# Substitutions in a minibinder against an RNA 2',3'-cyclic phosphodiesterase

The target was the RNA 2',3'-cyclic phosphodiesterase of Dubosiella newyorkensis.

Target sequence: MMRLFIALELPIAIQQTLANTQKQLQNKGVQGRLIPQNQLHCTLAFIGETNQAKQIQTILETTPTPKETLCLTTLGHFKNLIYQNLEVPVTFCEYVNTLKTKLAQQGIKTDPKPFKPHITLIRNANTTHITLPTPKLCFQNYTIVLYQSQFTKKGVEYHALWKASK

Starting binder sequence: SSELVKAAFEEFDELFDEFDFSLAQAKAEGFSAEKVAKIAKASRERIREDIREYFSRDLPEGSGEMEEYLSQ

All structures and changes in binding were computed, and none was measured.

## 1. p.Ser22Tyr

The p.Ser22Tyr substitution was predicted to be neutral for binding. In binder helix 1, Ser22 rested against target Lys113. The larger tyrosine also reached target Lys116 and His118, but binder Ser43 lost contact with target Pro112, so gains and losses may have cancelled. The starting sequence remained the working design.

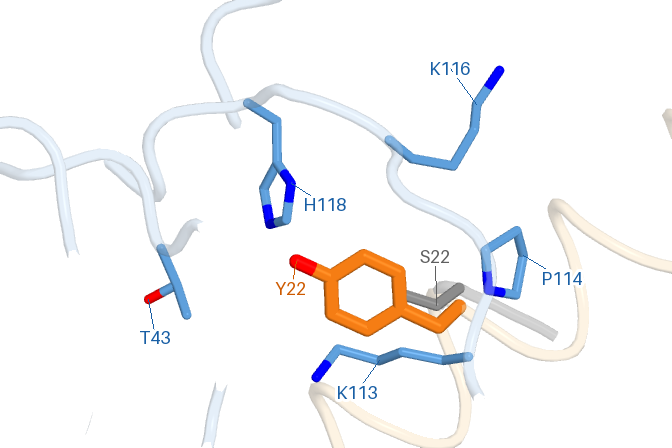
The p.Ser22Tyr site, with the old side chain in gray, the new one in orange and target residues, including Lys113, Lys116 and His118, in blue. The close-ups each come from a single predicted structure, whose polar contacts are dashed; the text goes by what most predictions agree on, which may be fewer bonds.

## 2. p.Leu4Trp + p.Glu53Lys

The binder with p.Leu4Trp + p.Glu53Lys matched the working design in predicted binding. Early in helix 1, tryptophan kept the leucine's contact with target Thr152 and added target Phe151. In helix 2, lysine only grazed target Met1, against which the glutamate had rested. New contacts elsewhere, with target Lys116 and Glu49, brought no net advantage, and the pair was not kept.

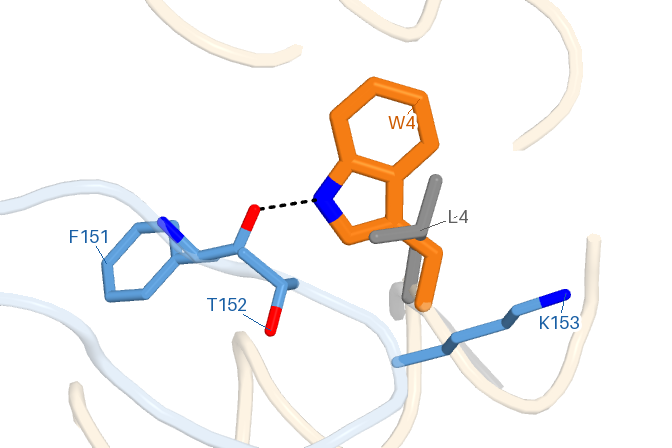
The p.Leu4Trp site with target Phe151, Thr152 and Lys153.

## 3. p.Ala7Thr

Assessed against the target, the p.Ala7Thr mutant was predicted to bind more strongly than the working design. Ala7, in binder helix 1, had scarcely reached target Phe151 and Thr152. Threonine lay against target Phe151 and Gly155 and hydrogen-bonded to the Thr152 backbone. Filling this space probably outweighed the loss of a hydrogen bond from binder Arg46 to the backbone of target Lys109. The substitution was carried forward.

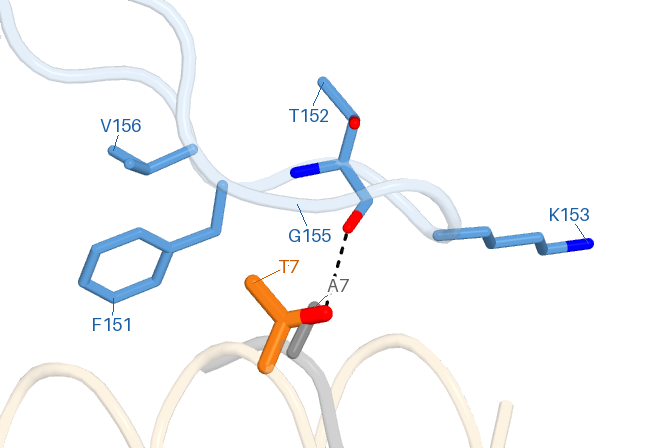
The p.Ala7Thr site with target Phe151, Thr152 and Gly155.

## 4. p.Tyr54Asn

The p.Tyr54Asn mutant was expected to bind the target less avidly than the working design. Tyr54, in binder helix 2, leaned on target Phe151. Asparagine still touched that ring and added a hydrogen bond to target Glu49, but a small amide presumably made a poor replacement for a broad aromatic surface. Tyrosine was retained.

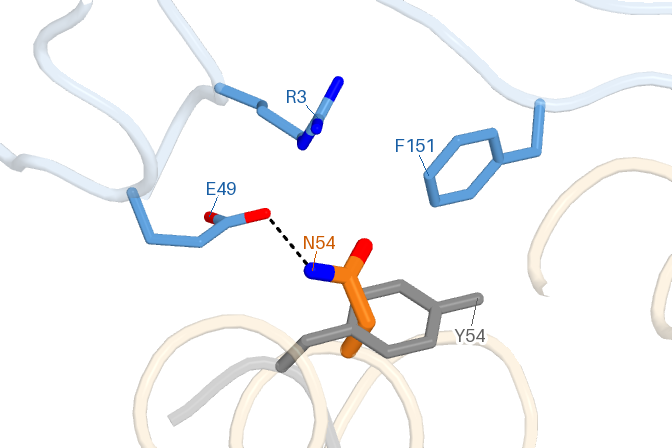
The p.Tyr54Asn site with target Arg3, Glu49 and Phe151.

## 5. p.Ala26Ser + p.Arg46Glu

The p.Ala26Ser + p.Arg46Glu change hurt predicted binding. Position 26, in helix 1, only brushed target Pro114 with either residue. In helix 2, Arg46 had hydrogen-bonded to the backbone of target Ile47 and lain along target Lys109, whereas glutamate merely skimmed the target loop from Lys109 to Pro112. This made position 46 the likelier cause, although the mutant did not separate the substitutions. Both were dropped.

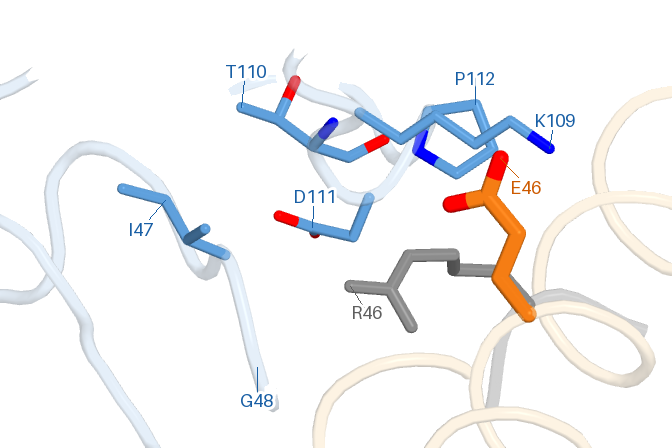
The p.Arg46Glu site with target Ile47 and Lys109 to Pro112.

## 6. p.Glu14Arg + p.Glu18Lys

The binder with p.Glu14Arg + p.Glu18Lys was predicted to underperform the working design by a wide margin. In binder helix 1, Glu14 had formed salt bridges with target Arg33 and Arg123, and Glu18 had hydrogen-bonded to target His118 and Thr120. The mutant could not be placed reliably on the target, so its contacts were unknown. Repulsion between the new positive charges and the target arginines was a plausible cause, but neither substitution could be blamed alone. Both were discarded.

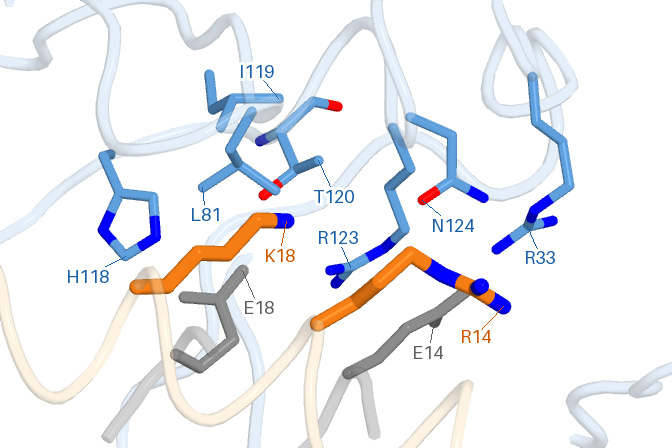
The p.Glu14Arg + p.Glu18Lys mutant laid onto the working design's pose, with target Arg33, His118, Thr120 and Arg123.

## 7. p.Glu18His

The p.Glu18His mutant was computed to bind the target as strongly as the working design. Histidine preserved the glutamate's hydrogen bonds to target His118 and Thr120 and also settled against the His118 side chain. Hydrogen bonding therefore appeared to matter more than negative charge at this helix 1 position. The working design kept glutamate.

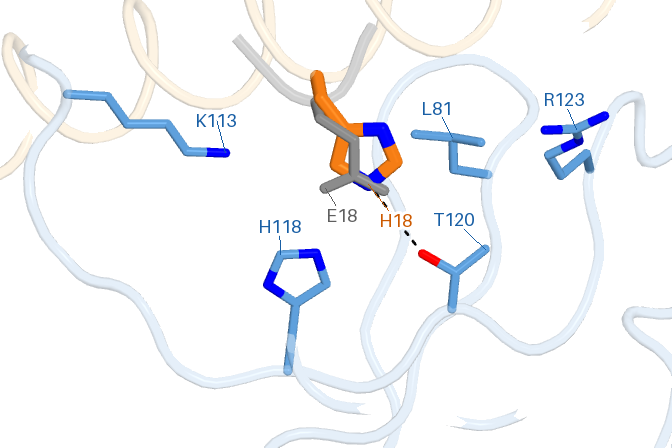
The p.Glu18His site with target His118, Thr120 and Arg123.

## 8. p.Leu4Tyr

The p.Leu4Tyr mutant was expected to hold the target less avidly than the working design. By this stage, binder Leu4 touched both target Phe151 and Thr152. Tyrosine kept Thr152 but exchanged Phe151 for target Lys153. The tryptophan tolerated in mutant 2 had touched Phe151, so losing that nonpolar contact seemed a better explanation than bulk alone. Leucine stayed.

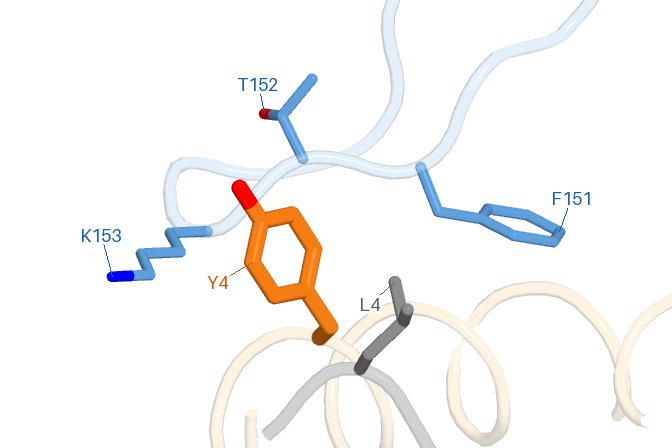
The p.Leu4Tyr site with target Phe151, Thr152 and Lys153.

## 9. p.Arg46Trp

The p.Arg46Trp substitution greatly helped predicted binding. The arginine's hydrogen bond to target Ile47 and its contact with target Lys109 disappeared. Instead, tryptophan spread from helix 2 across target Phe46, Ile47, Thr110, Asp111 and Pro112, and hydrogen-bonded to the Thr110 backbone. Binder Phe19 also gained contact with target Phe46, and binder Ser22 with target Pro114.

The indole probably suited this junction of strand and loop because it combined a wide nonpolar face with a hydrogen-bond donor. This mutant became the working design.

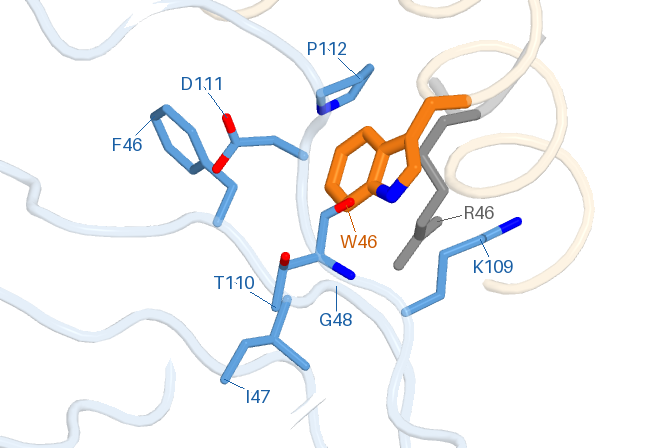
The p.Arg46Trp site with target Phe46, Ile47 and Lys109 to Pro112.

## 10. p.Ala8Trp

The binder with p.Ala8Trp fell far short of the working design in predicted binding. Either residue at this helix 1 position touched target Phe151, but with tryptophan, binder Leu4 and Thr7 both lost that ring, and binder Glu3 left target Lys153. The bulky indole seemed to crowd its neighbours off a surface that alanine let them share. It was not adopted.

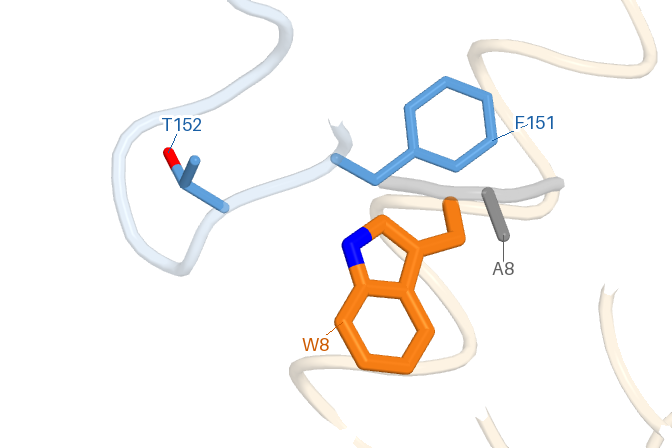
The p.Ala8Trp site with target Phe151 and Thr152.

## 11. p.Phe21Met + p.Glu53Leu

When modelled with the target, the p.Phe21Met + p.Glu53Leu mutant bound about as strongly as the working design. In helix 1, methionine kept the phenylalanine's contacts with target Phe78, Tyr83 and His118 and added Lys116, suggesting that a flexible nonpolar chain could replace the ring. In helix 2, leucine met target Glu49 as glutamate had. Elsewhere, a salt bridge formed between binder Glu11 and target Arg33, while that between binder Glu29 and target Lys116 broke. Neither substitution was kept.

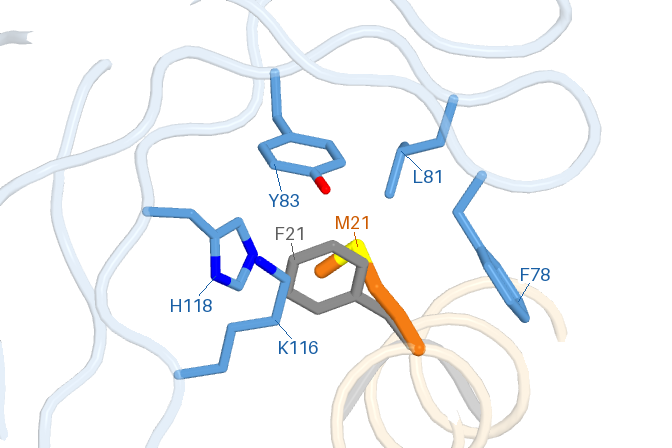
The p.Phe21Met site with target Phe78, Tyr83, Lys116 and His118.

## 12. p.Trp46Glu

The p.Trp46Glu mutant was expected to bind far less avidly than the working design. The tryptophan's broad packing and its hydrogen bond to target Thr110 gave way to a glancing contact with target Lys109. Binder Phe19 also parted from target Phe46 and Asp111, and binder Phe12 from target Arg3. As in mutant 5, glutamate apparently could not cover this partly nonpolar site, and nearby target Asp111 may have repelled it. Tryptophan was retained.

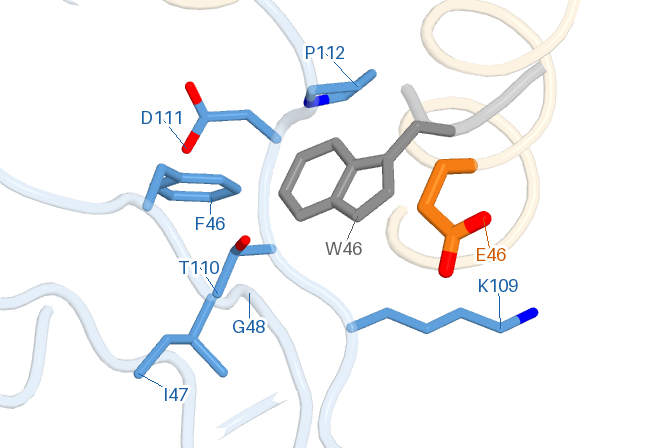
The p.Trp46Glu site with target Phe46, Ile47 and Lys109 to Pro112.

## 13. p.Glu14Asp + p.Asp58Asn

The p.Glu14Asp + p.Asp58Asn change was predicted to help binding. In helix 1, the shorter aspartate preserved the salt bridges to target Arg33 and Arg123. Binder Glu10 gained a salt bridge to target Arg33, although binder Asp17 lost its own to target Lys79. In helix 2, Asp58 had sat close to the similarly charged target Glu49, whereas neutral asparagine hydrogen-bonded to it.

Relief of that repulsion, a better fit against the arginines, or both could have explained the gain. Neither substitution was tested alone, and they were carried forward together.

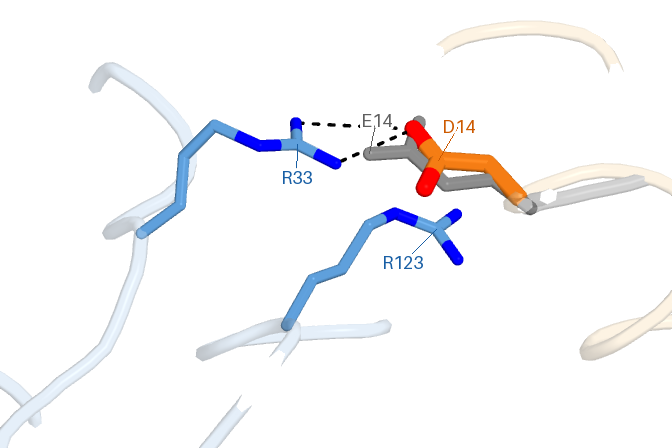
The p.Glu14Asp site with target Arg33 and Arg123.

## 14. p.Ser1Gln + p.Tyr54Lys

The binder with p.Ser1Gln + p.Tyr54Lys underperformed the working design in the prediction. At the binder's N terminus, serine had hardly reached target Lys153, and glutamine found no lasting partner. Lysine at position 54 still touched target Phe151 and formed a salt bridge with target Glu49, but binder Leu4 lost Phe151. As in mutant 4, a polar bond seemed not to make up for the aromatic ring, though an effect of position 1 could not be excluded. The pair was dropped.

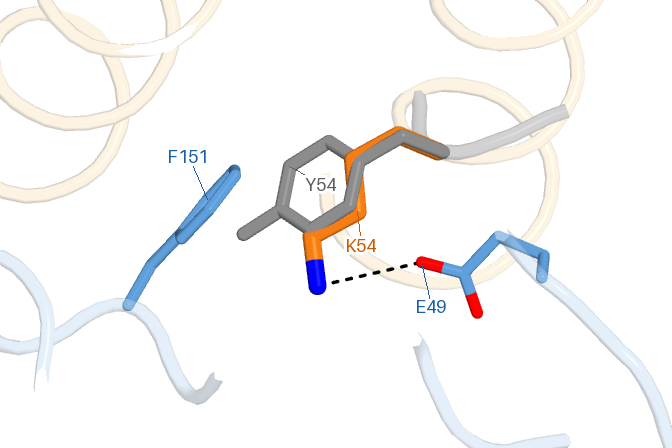
The p.Tyr54Lys site with target Glu49 and Phe151.

## 15. p.Ala42Tyr

Assessed against the target, the p.Ala42Tyr mutant was predicted to bind less strongly than the working design. Ala42, in binder helix 2, sat against target Pro112, which tyrosine only grazed. Binder Ser43 took up that contact, but binder Phe19 lost target Phe46 and Asp111, and binder Phe12 lost target Arg3. The ring may have been too large for this close approach and shifted the helices. Alanine stayed.

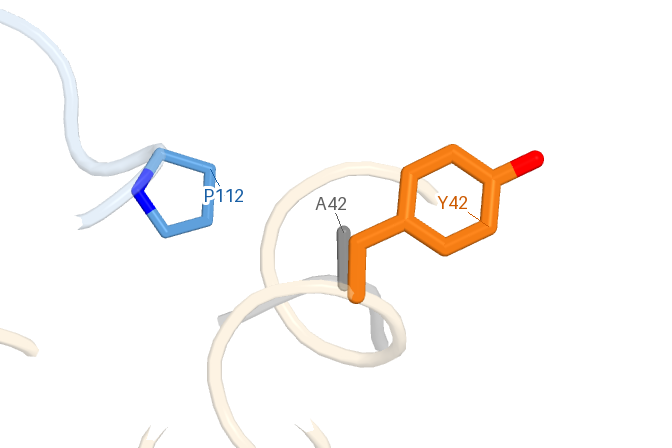
The p.Ala42Tyr site with target Pro112.

## 16. p.Phe31Met

The p.Phe31Met mutant was expected to bind the target much as the working design did. Phe31, in the loop between the binder's helices, rested on target Pro114, which methionine scarcely reached. Binder Ile39 also left that proline, while binder Leu23 moved onto it and perhaps compensated. The working design was unchanged.

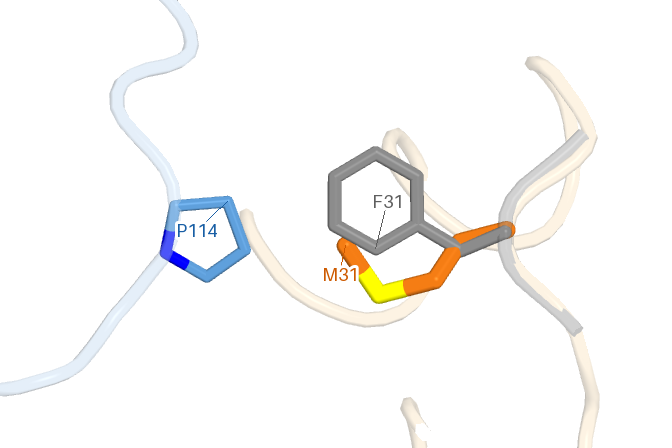
The p.Phe31Met site with target Pro114.

## 17. p.Thr7Val

The p.Thr7Val substitution was neutral for predicted binding. Valine, similar in shape to threonine but without a hydroxyl, kept the contacts with target Phe151 and Gly155 and lost the hydrogen bond to target Thr152. This suggested that the earlier gain over alanine came mainly from filling space with a branched side chain. Threonine was left in place.

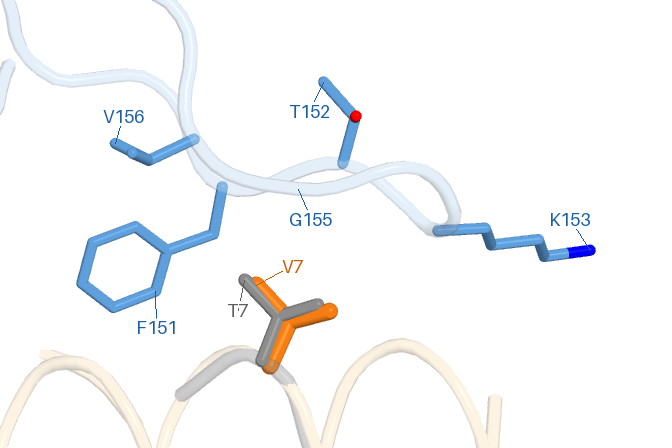
The p.Thr7Val site with target Phe151, Thr152 and Gly155.

## 18. p.Glu11Leu + p.Ile39Leu

The binder with p.Glu11Leu + p.Ile39Leu was predicted to match the working design. Each leucine kept its predecessor's partners: target Phe151 and Val156 for position 11 in helix 1, and target Pro114 for position 39 in helix 2. Binder Thr7 lost target Phe151 but gained a hydrogen bond to the backbone of target Lys153. The charge of binder Glu11 thus seemed dispensable here. Neither substitution was carried forward.

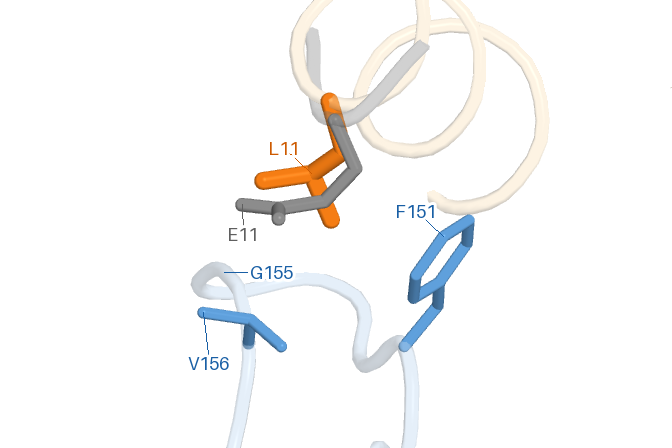
The p.Glu11Leu site with target Phe151, Gly155 and Val156.

## The resulting design

The best design overall was mutant 13, which carried p.Ala7Thr + p.Glu14Asp + p.Arg46Trp + p.Asp58Asn. It was predicted to bind far better than the starting design, and its interface was modelled with confidence.

Final binder sequence: SSELVKTAFEEFDDLFDEFDFSLAQAKAEGFSAEKVAKIAKASREWIREDIREYFSRNLPEGSGEMEEYLSQ

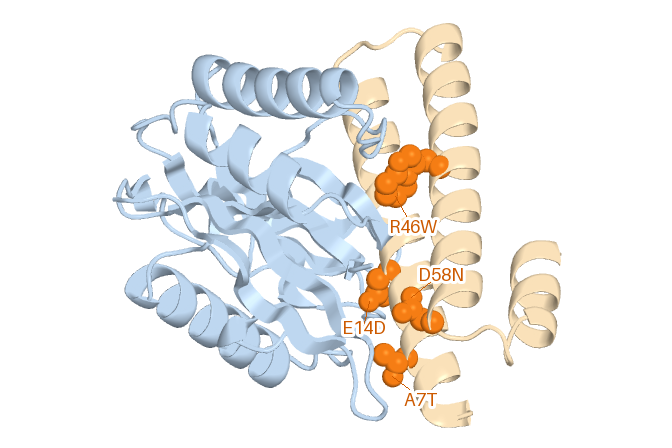
The whole final complex, with the target in pale blue, the binder in pale orange and the side chains that differ from the start as orange spheres.

## What the predictions favored

The predictions most clearly favored tryptophan at binder position 46, spanning target Phe46, Ile47 and the loop from Thr110 to Pro112, alongside binder Phe19 and a small Ala42. Around target Phe151, they favored a fitted cluster of binder residues: leucine at 4, threonine or valine at 7, alanine at 8 and aromatic tyrosine at 54. A nonpolar side chain at binder position 21 suited target Phe78 and Tyr83.

Among polar contacts, the favored design placed an acid at binder position 14 against target Arg33 and Arg123, a hydrogen-bonding residue at 18 against target His118 and Thr120, and a neutral amide at 58 beside target Glu49. The evidence for positions 14, 21 and 58 came only from paired substitutions. Binder positions 11, 22, 31, 39 and 53 tolerated the replacements tried.

The predictions disfavored bulky rings at binder positions 8 and 42, tyrosine at 4, glutamate at 46, positive charges at 14 and 18 together, and trading the ring at 54 for a polar bond.